# A nanobody against Trichinella major sperm protein

The surface this nanobody covers on Trichinella major sperm protein runs from a patch of histidine, phenylalanine and proline side chains to a loop bearing a glutamate and a methionine. All structures and outcomes here are computed predictions, with no experimental check.

Target sequence: MPKPIPSELKTSPAERIVFNGPFEEKKNYPFSIINNGKEKIAYMIKLSNEMRTMCEPSHGVLDPGEKIWIRVHLEEFKPTVENTQPNTLTIEYCFPPEGSDKNFNPSWFRLNVIIRRKHVALEFNA

Starting nanobody: QVQLQESGGGLVQPGGSLRLSCAASGFDFELHLMNWVRQAPEKGLEWVSAITSDGGRTYYKDSVKGRFTVSRDNAKNTLYLQMNSLKPEDAAQYYCAKGVAGKNGKYKYRGQGTQVTVSS

This is the structural model for those sequences.
Amino acid sequence: MPKPIPSELKTSPAERIVFNGPFEEKKNYPFSIINNGKEKIAYMIKLSNEMRTMCEPSHGVLDPGEKIWIRVHLEEFKPTVENTQPNTLTIEYCFPPEGSDKNFNPSWFRLNVIIRRKHVALEFNA
Amino acid sequence: QVQLQESGGGLVQPGGSLRLSCAASGFDFELHLMNWVRQAPEKGLEWVSAITSDGGRTYYKDSVKGRFTVSRDNAKNTLYLQMNSLKPEDAAQYYCAKGVAGKNGKYKYRGQGTQVTVSS
């Protein structure tokens, strides 16, 4: 039988995180993710601008029904029209190997597995 | 615990080359942007170079572009900085650092550093 795909991972907020200026100080924004599925998932976060943003945590394993908070850290910067275009936060997630524990292993995403993606925009109001 | 250990520094003449290494452990190295930063005596930390988690993009301070090359080997959990055409102004303690800089230029996760000295 083909393997099922993970249930859709939900985030709050669902579509965008907005950082309001001024940007002269480091900022952070907590958001939540939840595994609404019936099986454990592994996740990792990719950021389109890793020079300016970082997530804490950036990866992990979620049991069925588990909700966690993630902080998006934003570095101070001098805003311009160009550098205030939206960035993207992408949560990649997959089923970890059968029998794995909660110790995240990034090689799981290099296996022959189905990877789903949830995108959240990072917007900057100067 | 995040562990970072720099090596490869030394004394070179102007125009010379050095290759710095940074051995990483205690975290999933391949998931994080890494930086090289440096500090000359009685000066603050100066950002030098960065490389994205997958190695797909590199960034350089203008004064080192074309002379320095940052790279990483995610299988070996190692970050590198190839420094060519070294100038006296490059002399500093060099650190590798995980993640983004803090407000005052400090990096929460950095090693003990390796000394680069450039003198005639």
């Amino acid at each position: 039988m083909p393997k099922p795909i993970p249930s859709e991972l939900k985030t709050s907020p669902a579509e965008r995180i907005v950082f309001n200026g001024p940007f002269e100080e480091k900022k952070n924004y907590p958001f939540s993710i939840i595994n609404n599925g019936k099986e454990k998932i592994a996740y990792m976060i990719k950021l389109s601008n890793e020079m300016r943003t970082m997530c804490e945590p950036s990866h992990g394993v979620l049991d069925p029904g588990e909700k966690i908070w993630i902080r998006v850290h934003l570095e101070e910067f001098k805003p311009t029209v160009e550098n205030t275009q939206p960035n993207t936060l992408t949560i990649e997630y997959c089923f970890p190997p059968e029998g794995s524990d909660k110790n995240f292993n990034p090689s799981w995403f290099r296996l022959n597995v189905i990877i789903r993606r949830k995108h959240v925009a990072l917007e900057f109001n100067a | 615990q995040v562990q970072l250990q720099e090596s490869g520094g030394g004394l070179v003449q102007p125009g010379g080359s050095l290759r710095l290494s940074c051995a990483a452990s205690g975290f999933d190295f391949e998931l994080h942007l890494m930086n090289w930063v440096r500090q000359a005596p009685e000066k603050g930390l100066e950002w030098v170079s960065a490389i994205t988690s997958d190695g797909g993009r590199t960034y350089y301070k203008d004064s080192v572009k074309g002379r320095f090359t940052v790279s990483r080997d995610n299988a070996k959990n190692t970050l590198y900085l190839q420094m060519n055409s070294l100038k006296p102004e490059d002399a500093a303690q060099y650190y590798c650092a995980k993640g983004v800089a803090g407000k005052n230029g400090k990096y929460k996760y950095r090693g003990q550093g390796t000394q680069v000295t450039v003198s005639s």

Numbering is sequential along each chain and follows no antibody scheme. At the start, the binder's CDR1 lies against target H59, F104 and P106, and binder E30 forms a salt bridge with target R110. Binder L33, W47 and several CDR2 residues gather around target E50 and M51, while CDR3 reaches target E75. Each mutant is compared with its parent, the best design so far.

## CDR1 and the patch around target F104

Is L31Y+K103N likely to hurt the interaction? Yes, predicted binding is worse. In the parent, binder L31 rests against target H59, F104 and P106, whereas K103 in CDR3 only grazes target E76. The mutant cannot be placed reliably on the target, so contacts cannot show which mutation is responsible. Neither is kept.

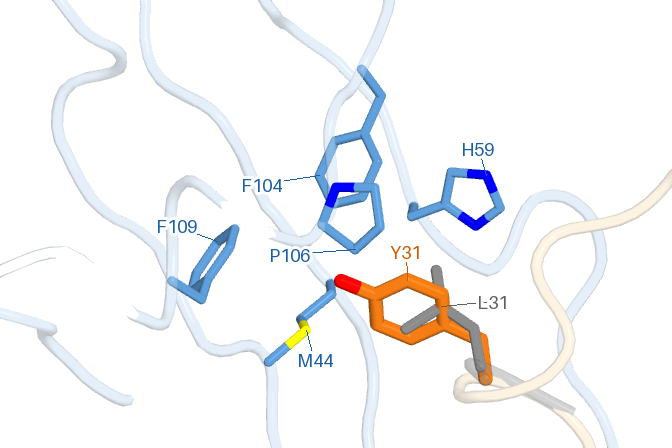
L31Y near target H59, F104 and P106, with the old side chain in gray, the new one in orange and target residues in blue. Throughout, dashed lines are the polar contacts of just the one model drawn; only those that persist from model to model count as bonds in the text.

Does D28V improve predicted binding? Yes, by a large margin. The aspartate in CDR1 touches only target P106, but valine lies against H59 and F104 as well. Binder L31 also gains target M44, while binder W47 loses target M51. This largely nonpolar patch probably suits valine because covering a carboxylate means stripping away its water. The mutant becomes the parent.

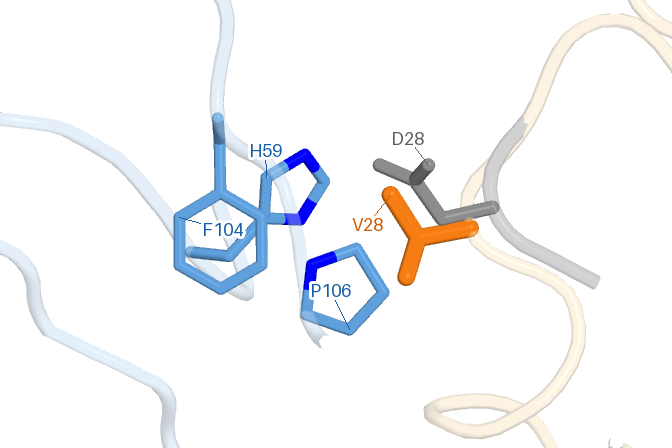
D28V beside target H59, F104 and P106.

## Contacts across the CDRs

Could Y59L+V100Y cost the binder some of its grip? Yes, the modelled grip loosens. In CDR2, leucine still meets target M51, as tyrosine does. In CDR3, Y100 keeps target E75 but trades M51 for M54, and binder H32 gains a hydrogen bond to target S58. Poorer coverage of M51 may be the cost, though the two mutations are not separated. The parent stays.

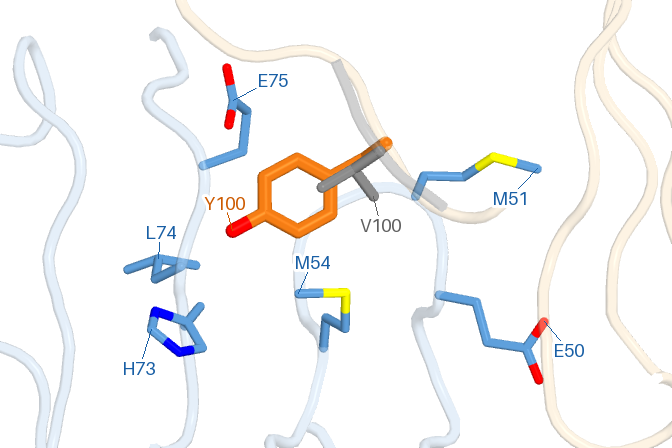
V100Y among target M51, M54 and E75.

Is L31I+Y59A expected to raise or lower affinity? It is expected to lower it. Binder I31 keeps target M44 but touches S58 in place of H59, and binder A59 hardly reaches target M51. New hydrogen bonds, from binder H32 and Y109 to target S58 and E56 respectively, apparently fail to offset the lost packing. Either mutation could be responsible, and both are dropped.

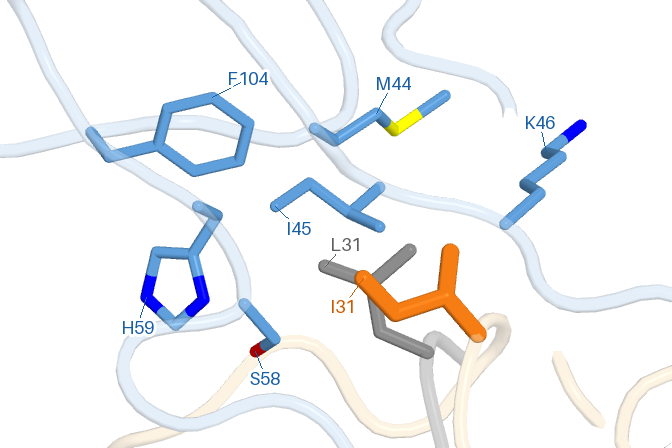
L31I near target M44, S58 and H59.

Is K103Y likely to harm the interaction? No, predicted binding stays about the same. The lysine in CDR3 only brushes target K26, and tyrosine does little more at K26 and H73, suggesting a peripheral position. Binder H32 gains a hydrogen bond to target S58 and binder W47 regains target M51, without clear benefit. The parent is retained.

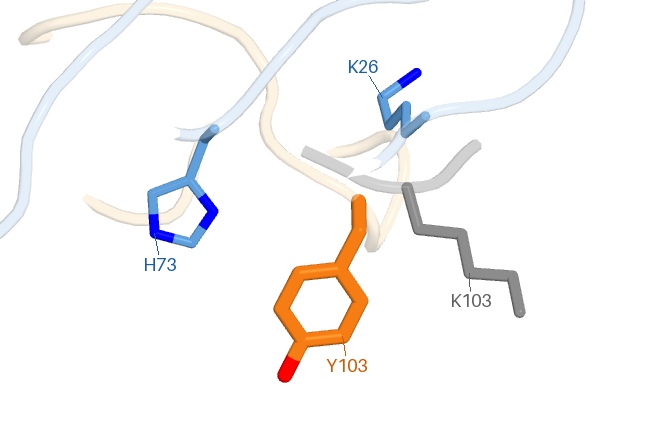
K103Y near target K26 and H73, with the parent laid onto the mutant's pose.

Does L33W represent an improvement? No, it is a predicted regression. Binder L33, in CDR1, sits against target E50 and M51. Tryptophan extends to target S48 and N49 and adds a backbone hydrogen bond to E50. However, binder S53 loses its hydrogen bonds to that glutamate, and binder Y59 loses target M51. The large ring seems to displace useful CDR2 contacts, so leucine stays.

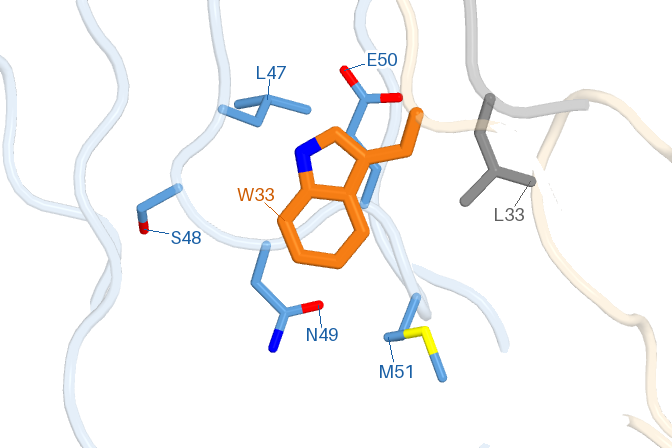
L33W alongside target S48, N49, E50 and M51.

Could G102R+K103G loosen the binder's hold? No, the computed hold is much as before. Both original CDR3 residues merely skim target K26, and neither replacement finds a lasting partner. Moving the positive charge along the loop appears to matter little, and the pair is not carried forward.

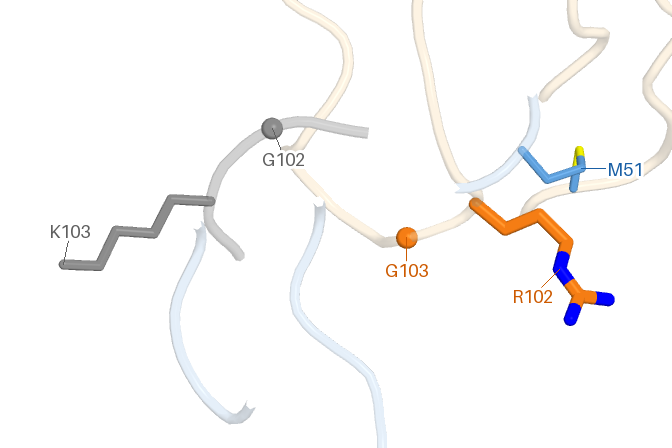
G102R+K103G with target M51, the parent overlaid on the mutant's pose.

## Along CDR1 and into CDR2

Should L33H enhance or reduce affinity? It is expected to reduce it. Histidine keeps the contacts with target E50 and M51 and adds a hydrogen bond to the E50 backbone, so lost contacts do not explain the result. Perhaps a polar ring is costlier than leucine to bury beside methionine. The parent keeps L33.

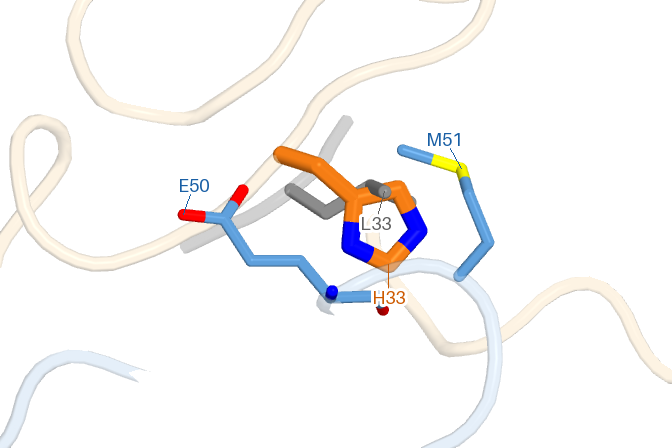
L33H beside target E50 and M51.

Is V28L+L31Y likely to hurt binding? Yes, the predicted loss is large. Binder L28 retains target H59, F104 and P106 and adds M44. Binder Y31 also touches target M44, but exchanges H59 for K46. Two enlarged side chains may crowd this patch, although neither is tested alone. Both are discarded.

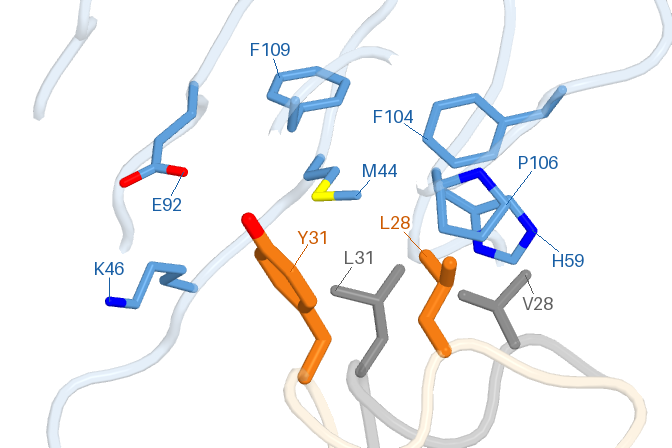
V28L+L31Y among target M44, K46, H59, F104 and P106.

Does L31H+S53T improve on the parent? No, predicted binding falls sharply. In the parent, binder L31 lies against target M44 and H59, and binder S53 hydrogen-bonds to target E50. The mutations make the first more polar and the second bulkier, but no dependable bound structure emerges to show which matters. The parent stands.

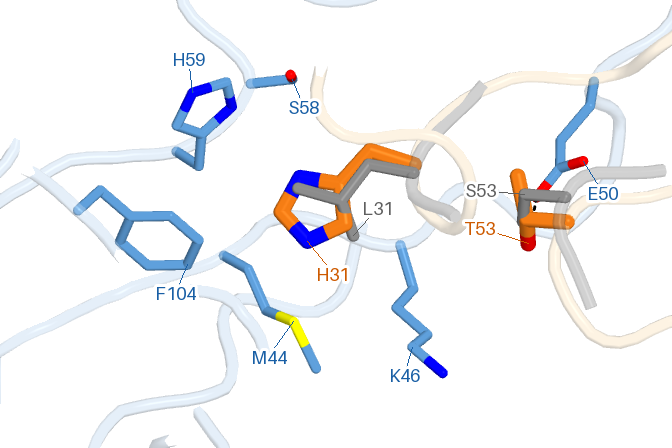
L31H+S53T with target M44, E50 and H59.

Could L31W weaken the grip? Yes, the modelled grip is far weaker. Again the binder's placement is uncertain, so the new contacts are unknown. Here the loss traces to binder position 31 alone, suggesting that tryptophan fits poorly where leucine meets target M44 and H59. Leucine is kept.

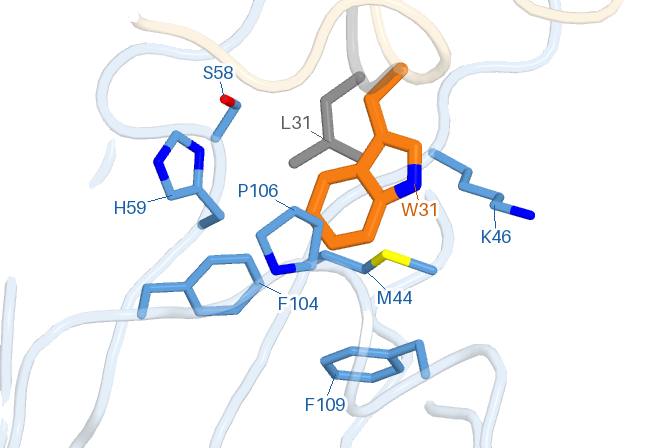
L31W near target M44, H59 and F104.

## CDR3 between target M51 and E75

Is V100P expected to strengthen or weaken binding? It is expected to strengthen it. Valine touches target M51 and E75; proline keeps both and adds R52 and M54. Binder K103 also gains a backbone hydrogen bond to target E76. Proline restricts the backbone and may hold CDR3 in a shape that fits this surface. This mutant becomes the parent, carrying D28V with it.

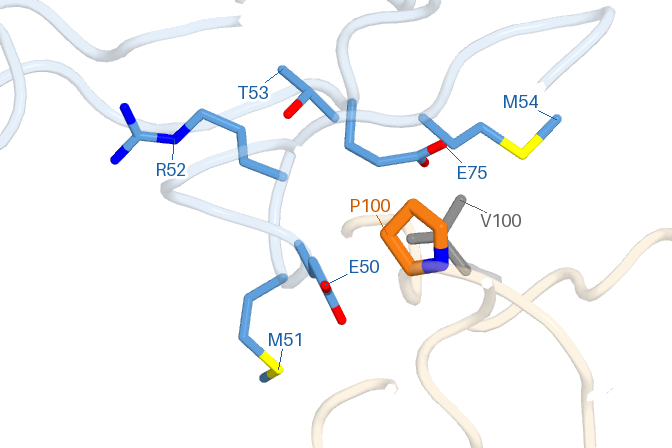
V100P among target M51, R52, M54 and E75.

Is A101Y+G102L likely to damage the interaction? No, it is predicted to help. Binder A101 scarcely reaches target M51 and E75, whereas Y101 packs against M51 and forms a hydrogen bond with it, backbone to backbone. Binder L102 rests on target E75, replacing glycine's backbone hydrogen bond. Binder A50 loses its packing with target M51, and binder K103 its contacts with target E76. The added surface plausibly outweighs these losses, though neither mutation can be credited alone. Both join the parent.

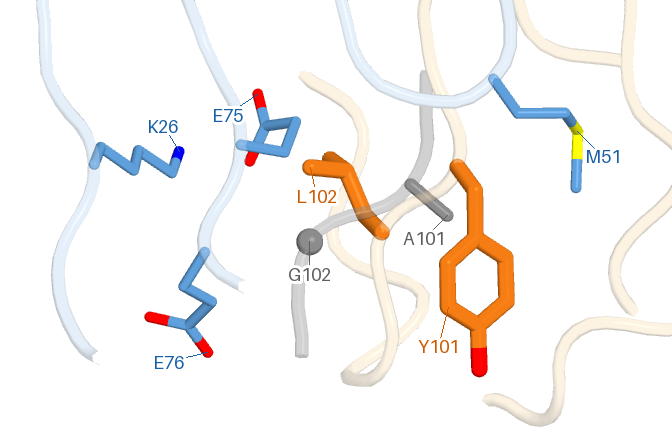
A101Y+G102L near target M51, E75 and E76.

## Around target E50 and M51

Does the binder mutation A50V bring an improvement? No, it brings a large predicted regression. The alanine in CDR2 now only grazes target M51, and valine packs against it. Yet binder Y101 loses its backbone hydrogen bond to that methionine, and binder P100 loses target M54. The extra bulk may shift the target loop away from CDR3. Alanine stays.

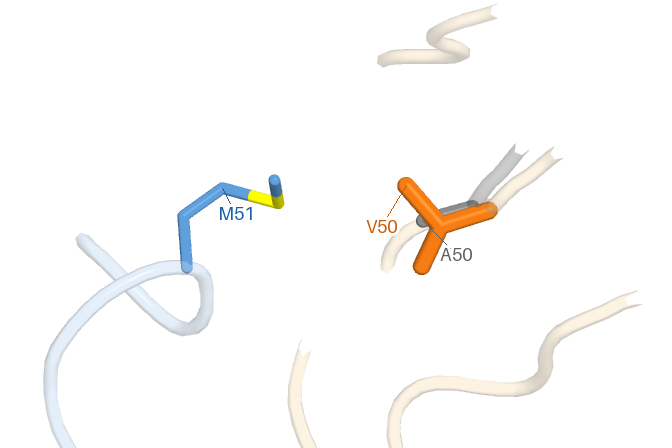
Binder A50V beside target M51.

Could L33W cost this parent, with its altered CDR3, some grip? Yes, the predicted grip loosens greatly. Tryptophan again reaches beyond target E50 and M51 to S48 and N49, and binder S53 again loses its hydrogen bonds to target E50. Binder E30 also comes away from target P106. Seeing S53 disrupted in both backgrounds supports the inference that its bonds are worth more than the ring's extra contacts. The mutation is rejected.

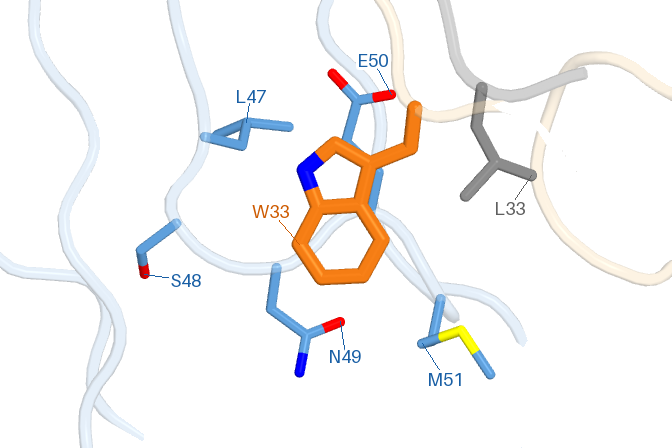
L33W next to target S48, N49, E50 and M51.

## What this target wants from a binder

The best design overall is D28V+V100P+A101Y+G102L, with a confidently modelled interface and far better predicted binding than the start.

Final nanobody: QVQLQESGGGLVQPGGSLRLSCAASGFVFELHLMNWVRQAPEKGLEWVSAITSDGGRTYYKDSVKGRFTVSRDNAKNTLYLQMNSLKPEDAAQYYCAKGPYLKNGKYKYRGQGTQVTVSS

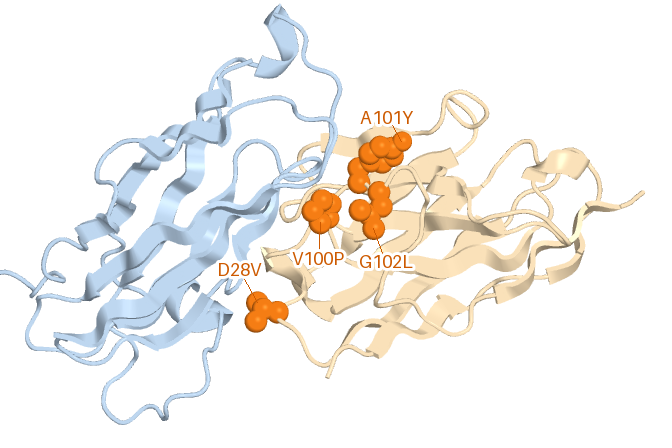
The final complex, with the target in pale blue, the binder in pale orange and the side chains of D28V+V100P+A101Y+G102L as orange spheres.

In CDR1, the predictions favor a compact nonpolar side chain, valine, at position 28 against target H59, F104 and P106. They favor leucine at binder position 31, against target M44 and H59, and at 33, against target E50 and M51. Binder E30 keeps its salt bridge to target R110, although no mutant tests it.

Around the target's E50 and M51 loop, they favor a small alanine at binder position 50 and intact hydrogen bonds from binder S53, with binder W47 and Y59 lining the methionine. S53 and Y59 are mutated only in pairs, so their individual requirements are less certain. In CDR3, the preference is for proline at 100, followed by tyrosine and leucine together, covering target M51, R52, M54 and E75. Binder position 103 appears to matter little.

The predictions argue against aspartate at binder position 28, bulky or polar rings at 31 and 33, and added bulk at 50. A side chain that makes new contacts can still lower predicted affinity, so judge it also by what its neighbors lose.